Changes to a nanobody against a response regulator from Methanohalophilus

The target is a response regulator from Methanohalophilus, and the sequence used may be one domain of it.
Target sequence: MHISEHPRIVIVEDEMIVAMGIKLKLESMGYVCSMVSNGLSALKVVRKQNPDVILMDIILKGEIDGVETAALIKKNYDIPLIFLTGDSSAETRERALAVSPAAFIEKPFMDIELKDAIENALYSRMIKPNIRRKYSIRL
Starting nanobody: QVQLVESGGGLVQAGGSLRLSCAASGISSPFDFMAWYRQDPGKQRALVARILESGLATYDDSVKGRFTISRDNAKNTVHLQMNSLKPEDTAVYYCNAFRLEDIKLYWGQGTQVTVSS

Here is the predicted structure of the unmutated complex.
Amino acid sequence: MHISEHPRIVIVEDEMIVAMGIKLKLESMGYVCSMVSNGLSALKVVRKQNPDVILMDIILKGEIDGVETAALIKKNYDIPLIFLTGDSSAETRERALAVSPAAFIEKPFMDIELKDAIENALYSRMIKPNIRRKYSIRL
Amino acid sequence: QVQLVESGGGLVQAGGSLRLSCAASGISSPFDFMAWYRQDPGKQRALVARILESGLATYDDSVKGRFTISRDNAKNTVHLQMNSLKPEDTAVYYCNAFRLEDIKLYWGQGTQVTVSS
Repeated sequence: MHISEHPRIVIVEDEMIVAMGIKLKLESMGYVCSMVSNGLSALKVVRKQNPDVILMDIILKGEIDGVETAALIKKNYDIPLIFLTGDSSAETRERALAVSPAAFIEKPFMDIELKDAIENALYSRMIKPNIRRKYSIRL
Repeated sequence: QVQLVESGGGLVQAGGSLRLSCAASGISSPFDFMAWYRQDPGKQRALVARILESGLATYDDSVKGRFTISRDNAKNTVHLQMNSLKPEDTAVYYCNAFRLEDIKLYWGQGTQVTVSS
């Protein structure tokens, strides 16, 4: 896994103006971003691109919501996931926290909040024991 | 081929109960989620309840506290216990399932639920 060159972030957000705003901010910080507007498309992109971080809006239109999408991703991939929320009930927040996200950020957020959450997620993934590195060390 | 077959629909008086069941065939592992949708006359299908393989359930607000979704992963079945039924619950109910392996949604043929006042 190489995340040192240009970390790849998938933005899952059904409001295109919001998604583009986030993408432009993150690209100015040196990240490579992809945008998808629903949960099923997110699953396809995650499988194809193996991103370094996922930004997930809790409220998504379509067949599955953001919490359900996140649960499926976390079950099948070791990728840190950050929830973004603009309007959520206590019930929705509790469901989202049960997925064990890397961070949970309320909209509106400052650029520094997003930057810090992404950096912390990338750092935590980098220091996590790597199965391939473990096997190499044993040799 | 994957097939979903619903059962348990029918006619019931308001305030009554029904239990819908859906059995899956043609698959060797549990679906990543199973769900019930309903279709009112002239409208699109709408989610009633969904349950992940883990047991995490989601309900439409109109049925919370009245309906309970459950599943048996070993049998690949899903159930919807429908209590305190209202005439507004009258619809065709569809079983739905999702498999992450191919990122595909599967649908049953539907079962009619009619709640008389």
Every structure and every binding outcome described here was computed by a structure prediction model; none was measured.

The first trial was T58S, in the binder's second CDR (numbering runs straight along the chain). T58S yielded a binder that, compared to the parent, was predicted to grip the target less firmly. The model had not settled on a placement for the starting design, and it did not settle on one here, so there are no reliable contacts to explain the drop. Serine keeps threonine's hydroxyl but loses a methyl group, a small change in size. T58 stayed in the parent.

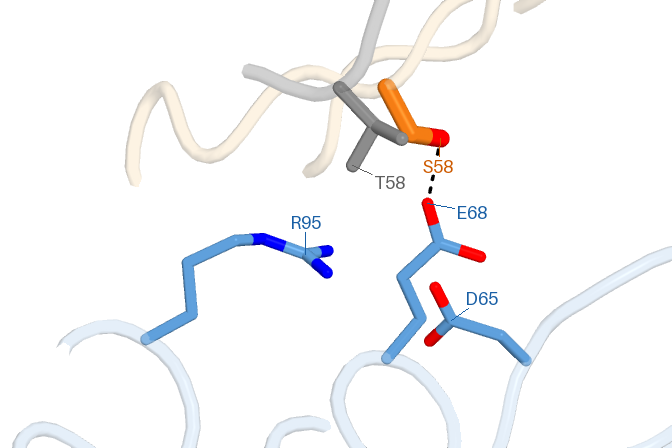
Close-up of T58S, with the binder's old side chain in gray, the new one in orange, and target residues D65, E68 and R95 in blue. Only one of the repeated predictions is pictured each time, with dashes for its possible hydrogen bonds; the text goes by what most predictions agree on, which may be fewer bonds.

The next trial made two changes in the third CDR, F98Y/I103V. Basically, F98Y/I103V pushed predicted binding nowhere. The parent still had no dependable placement, but the variant did: the binder's Y98 lay against the target's L40 and L43, and its V103 against K44, all on one target helix. Both new side chains remain largely hydrophobic, which probably suits the two leucines, but a clearer pose did not bring a better rank. The parent kept F98 and I103.

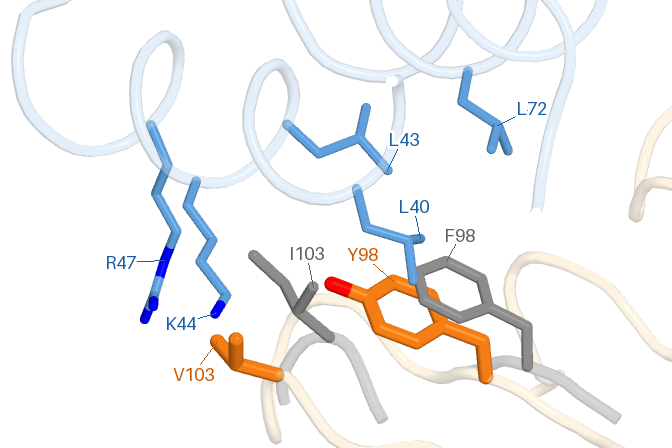
Close-up of F98Y/I103V in the binder, with target residues L40, L43, K44, R47 and L72.

L100Q followed, also in the third CDR. According to the prediction, the L100Q variant bound the target better than the parent. The model now placed the binder with confidence. Q100 sat against the target's L43 and L72, its side chain hydrogen-bonded to the backbone of L72, and its own backbone hydrogen-bonded to R47. A likely reason is polarity: glutamine's amide can make a side-chain hydrogen bond that leucine cannot. L100Q was carried forward into the new parent.

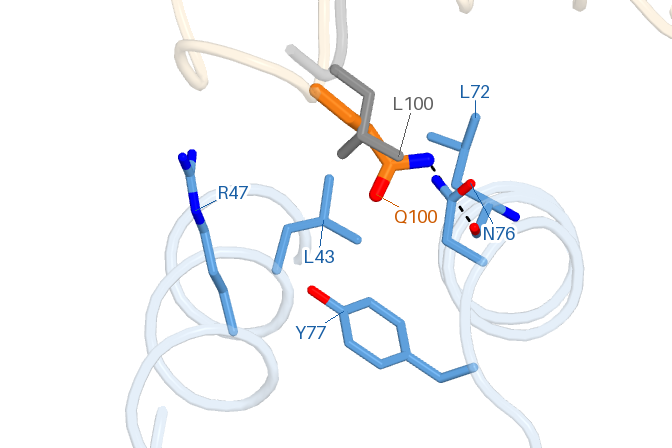
Close-up of L100Q in the binder, with target residues L43, R47, L72, N76 and Y77.

The next trial was L56Y, in the second CDR. Tagged L56Y, the binder was now predicted to bind the target far less readily. In the parent, L56 made only light contact with the target's V67, A71 and R95. With Y56 the model lost its confident placement altogether, so no new contacts can be read. Tyrosine is much larger than leucine and carries a polar hydroxyl, and either may suit the neighborhood of V67 and A71 poorly. L56 was kept.

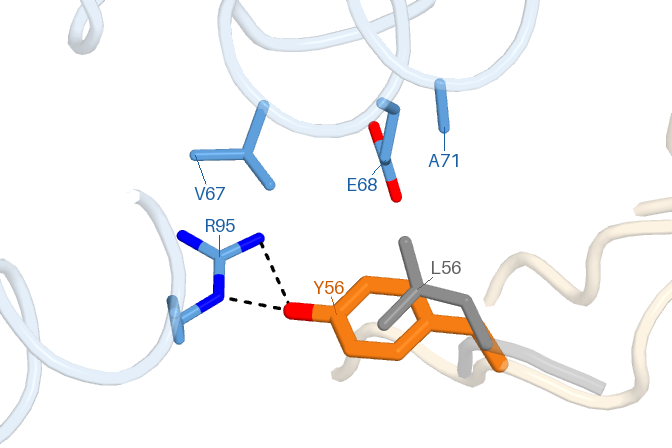
Close-up of L56Y in the binder, with target residues V67, E68, A71 and R95.

F33Y came next, in the first CDR. In the F33Y variant, predicted recognition of the target was about equal to that of the parent. F33 had rested on the target's I64, a loop residue; Y33 still did, and also met L72 on a neighboring helix. At the same time the binder's L105 lost its contact with the target's E63. Tyrosine keeps the aromatic ring, which may be why little changed. F33 remained in the parent.

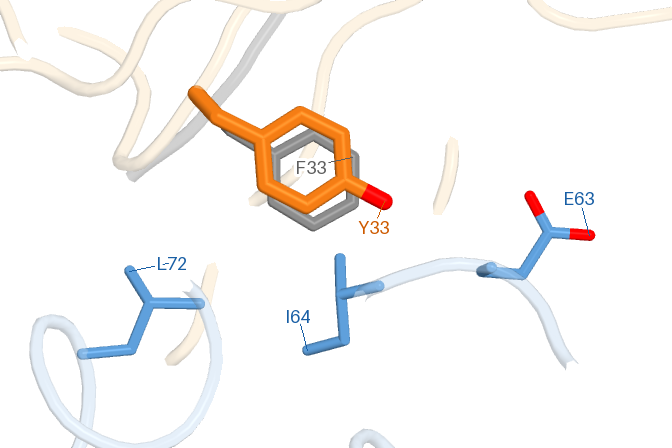
Close-up of F33Y in the binder, with target residues E63, I64 and L72.

Two third-CDR changes were then made together, F98I/E101R. Predicted binding to the target under F98I/E101R was severely impaired. In the parent, F98 covered the target's L40 and L43, while the backbone of E101 hydrogen-bonded to R47. Neither contact could be read in the variant, because the placement was no longer confident. Isoleucine lacks the aromatic ring, and arginine brings a positive charge near the target's own R47; either could have hurt, and the trial cannot separate them. Neither change was kept.

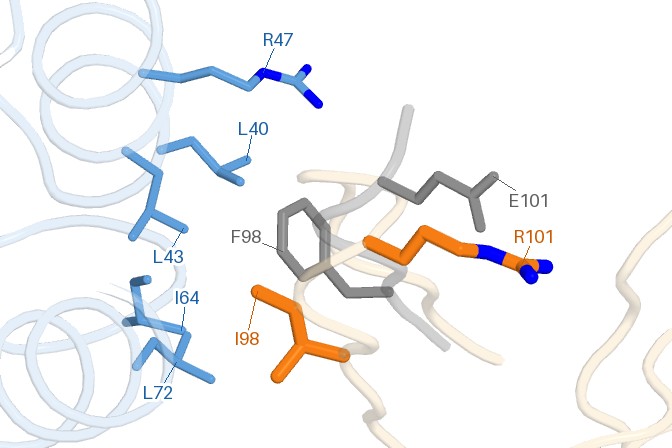
Close-up of F98I/E101R in the binder, with target residues L40, L43, R47, I64 and L72.

L56D returned to the second CDR, on the same parent that L56Y had used. L56D yielded a binder that, compared to the parent, was predicted to grip the target far less firmly. Leucine's light contacts with the target's V67, A71 and R95 gave way to a model without a trustworthy pose. Aspartate is smaller than leucine and negatively charged, so it probably offers little to V67 and A71, and the target's E68 close by carries the same charge. L56 stayed.

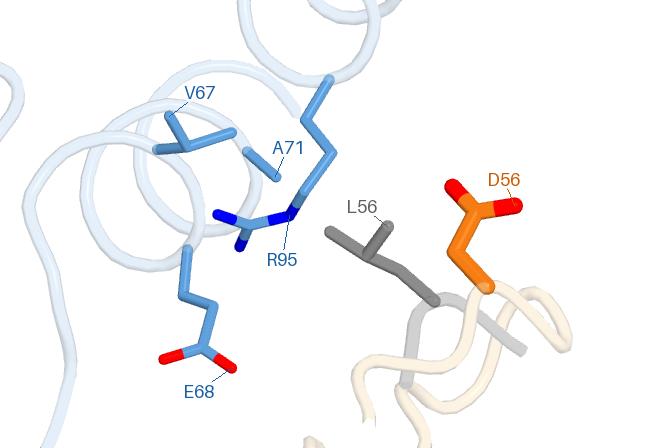
Close-up of L56D in the binder, with target residues V67, E68, A71 and R95.

D102Y was next, in the third CDR. Basically, D102Y pushed predicted binding nowhere. Both D102 and Y102 only grazed the target's R47. Around them, though, the binder lost the hydrogen bond from Q100's backbone to R47, the contact of I103 with R47, and that of L105 with E63. The contacts do not explain why those losses cost nothing in rank. D102 was retained.

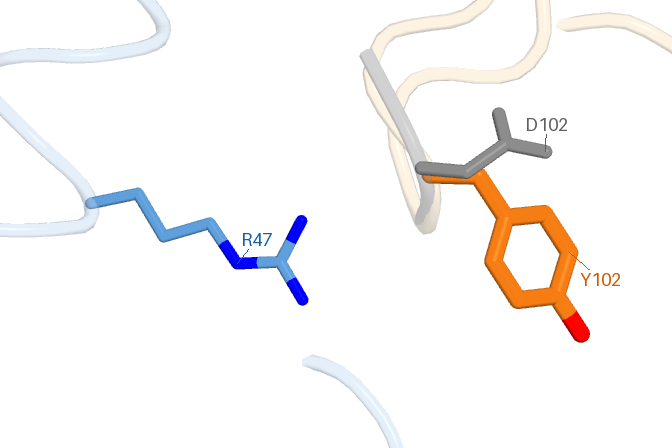
Close-up of D102Y in the binder, with target residue R47.

The following trial joined a first-CDR change to a second-CDR one, F33W/A57I. According to the prediction, the F33W/A57I variant bound the target far better than the parent. F33 had touched only I64, whereas W33 reached the target's L40, E63, I64 and L72. Residue 57 merely brushed R95 both before and after. Nearby, the binder's L52 gained contact with L72, and L56 with V67 and E68. Tryptophan's larger aromatic surface is a plausible source of the gain, but A57I was never tried alone, so the credit stays shared. Both changes went into the new parent.

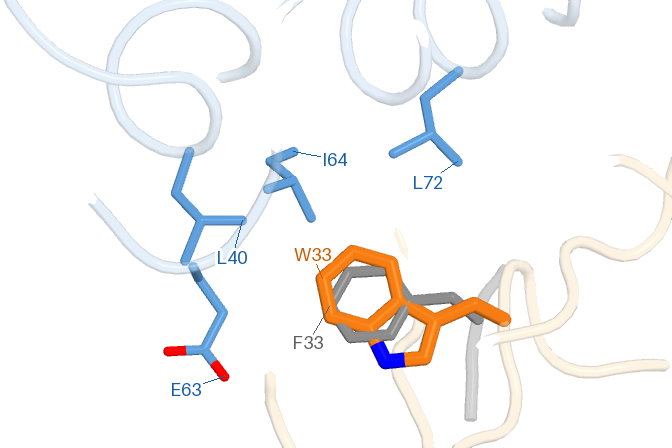
Close-up of F33W in the binder, with target residues L40, E63, I64 and L72.

I103M was a single change in the third CDR. Tagged I103M, the binder was now predicted to bind the target more readily. I103 had lain against the target's K44; M103 kept that contact and added L43. Methionine is longer than isoleucine and still hydrophobic, which probably lets it cover the leucine as well as the lysine. I103M was carried forward.

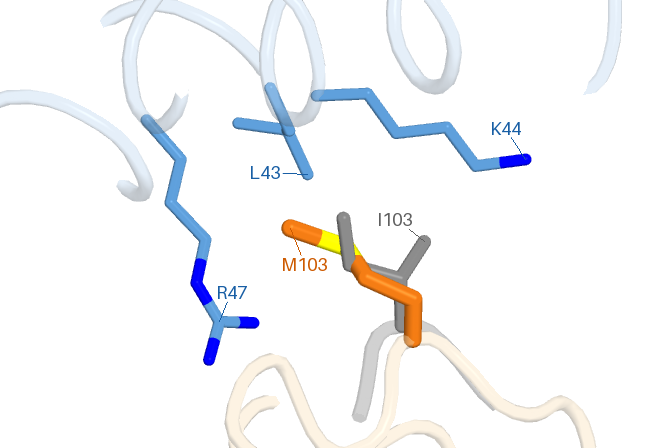
Close-up of I103M in the binder, with target residues L43, K44 and R47.

Two second-CDR changes came together next, R50K/L52F. In the R50K/L52F variant, predicted recognition of the target was far poorer than in the parent. K50 kept everything R50 had done: the salt bridge with the target's E68, and the side-chain hydrogen bond to the backbone of E63. F52 held L72 and added E68. The losses lay around them: the binder's Y37 no longer hydrogen-bonded to E63, L56 left V67, and T58 left the side of E68. The bulk of phenylalanine may have disturbed these neighbors, though R50K cannot be cleared. The parent was unchanged.

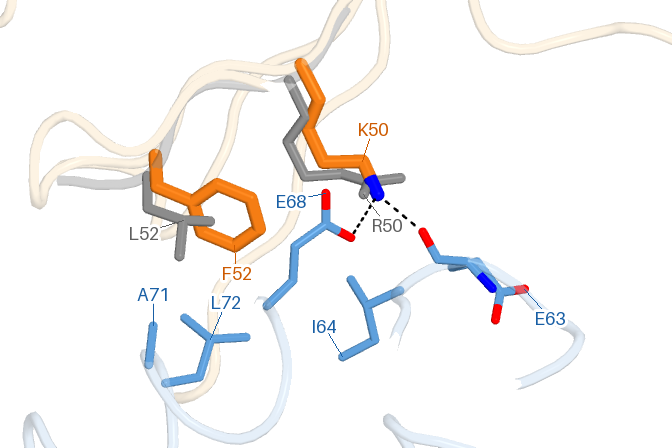
Close-up of R50K/L52F in the binder, with target residues E63, I64, E68, A71 and L72.

R99L/L105Q changed two third-CDR positions. Predicted binding to the target under R99L/L105Q was improved. The contacts account for little of this. Residue 99 had no lasting contact with the target as arginine or as leucine. L105 had none either, while Q105 lightly met L40 and E63, and the binder's L52 gained contact with E68. Glutamine's polarity may suit E63 better than leucine's, but the two changes were not separated. Both entered the new parent.

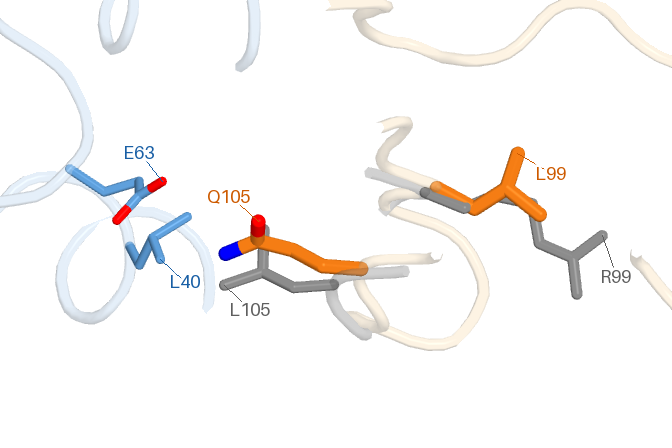
Close-up of R99L/L105Q in the binder, with target residues L40 and E63.

L56I tested the second CDR again. L56I yielded a binder that, compared to the parent, was predicted to grip the target about as firmly. L56 had rested on the target's V67 and E68; I56 touched both more lightly, along with A71, R95, A98 and V99. Isoleucine matches leucine in size and greasiness, the likely reason the swap was tolerated. L56 was kept.

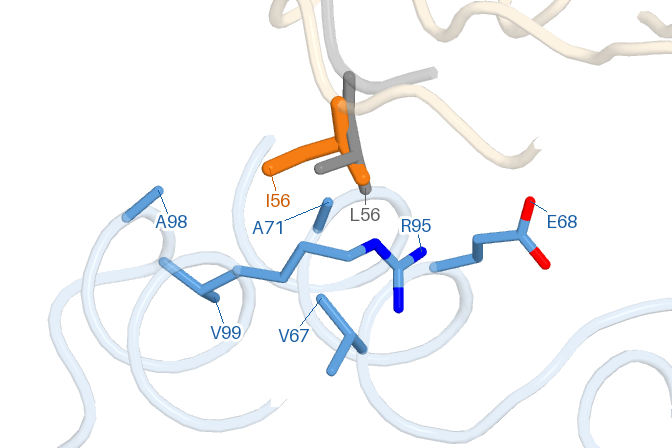
Close-up of L56I in the binder, with target residues V67, E68, A71, R95, A98 and V99.

F31L/E53S paired a first-CDR change with a second-CDR one. Basically, F31L/E53S pushed predicted binding nowhere. Neither F31 nor L31 held any lasting contact with the target. E53 had formed a salt bridge with the target's K75, and S53 replaced it with a hydrogen bond to the same lysine. Keeping a polar partner for K75 may have been enough. The parent kept F31 and E53.

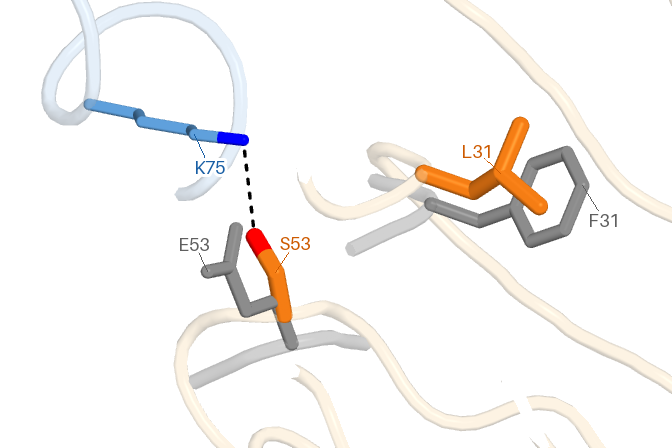
Close-up of F31L/E53S in the binder, with target residue K75.

L52Y was a single second-CDR change. According to the prediction, the L52Y variant bound the target worse than the parent. Y52 kept leucine's contacts with the target's E68 and L72 and added a hydrogen bond to E68, and the binder's D32 gained L72. Against that, W33 lost E63, and R50 lost its packing against I64 and E68. Tyrosine's greater size may have upset those neighbors, at more cost than the new hydrogen bond repaid. L52 stayed.

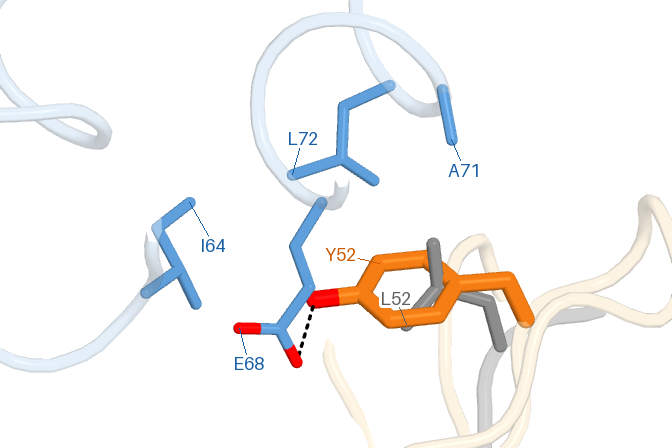
Close-up of L52Y in the binder, with target residues I64, E68, A71 and L72.

L56R put a positive charge in the second CDR. Tagged L56R, the binder was now predicted to bind the target far less readily. L56's contacts with the target's V67 and E68 were replaced by light ones with A71, R95, A98 and V99. E101's backbone gained a hydrogen bond to R47, but W33 lost E63, L52 lost E68, and T58 lost its hydrogen bond to R95. Arginine's charge probably suits the hydrophobic residues here poorly, and the target's R95 is also positive. L56 was retained.

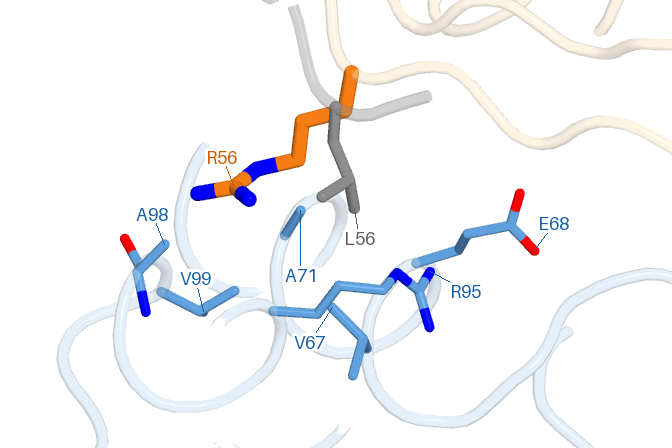
Close-up of L56R in the binder, with target residues V67, E68, A71, R95, A98 and V99.

D32T/T58P changed the first and second CDRs together. In the D32T/T58P variant, predicted recognition of the target was far poorer than in the parent. D32 had formed a salt bridge with the target's K75, and T58 had hydrogen-bonded to E68 and R95. The variant had no dependable placement in which to look for either. Threonine at 32 cannot supply the charge, and proline at 58 lacks the hydroxyl, so both are suspects. Neither change was kept.

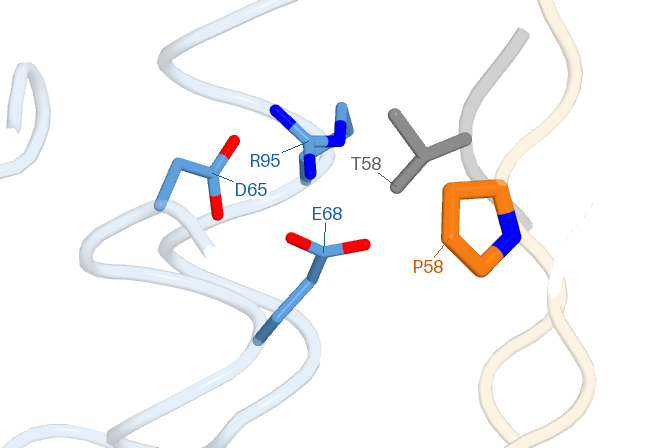
Close-up of T58P in the binder, with target residues D65, E68 and R95.

The best design overall was therefore the parent left by R99L/L105Q, which carries F33W, A57I, R99L, L100Q, I103M and L105Q. It was predicted to bind far better than the starting nanobody, in a confidently modelled pose.
Best design: QVQLVESGGGLVQAGGSLRLSCAASGISSPFDWMAWYRQDPGKQRALVARILESGLITYDDSVKGRFTISRDNAKNTVHLQMNSLKPEDTAVYYCNAFLQEDMKQYWGQGTQVTVSS

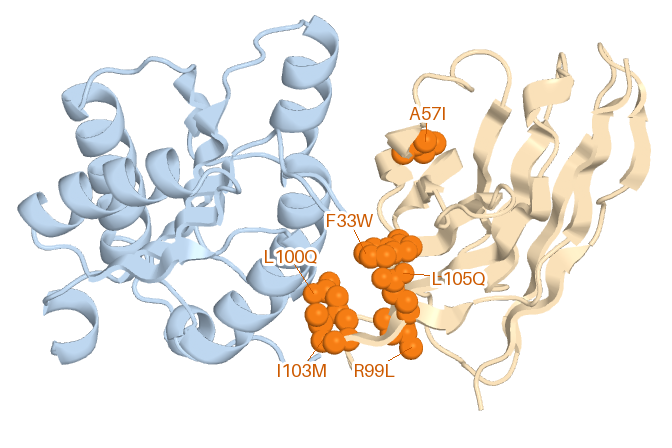
The whole complex of the best design, target in pale blue and binder in pale orange, with the side chains that differ from the start as orange spheres.

What the predictions favor is a hydrophobic core with charged and polar partners around it. At 33 they favor a large aromatic: tryptophan spans L40, E63, I64 and L72, though its gain came alongside A57I. At 56 they favor leucine or isoleucine beside V67 and E68; tyrosine, aspartate and arginine all fared far worse. At 52 leucine is the safest choice against E68 and L72, since tyrosine did worse alone and phenylalanine did far worse alongside R50K.

In the third CDR, phenylalanine at 98 suits L40 and L43, and tyrosine seemed tolerable in a paired trial. Glutamine at 100 offers L72 a hydrogen bond, and methionine at 103 covers L43 and K44. The gain from R99L/L105Q has no clear owner.

Around this core, the target's charges call for partners: R50 for E68, D32 and E53 for K75, and the framework residue K64 for E91, with Y37 hydrogen-bonding to E63. K64 and Y37 were never varied, and E53 appears replaceable by serine. Threonine at 58, which meets E68 and R95, is best left alone: serine did worse, and proline, tried with D32T, far worse. Above all, the predictions advise against charge at 56, added bulk at 52, and judging a change only by the new contacts it makes, because losses among its neighbors often came with it.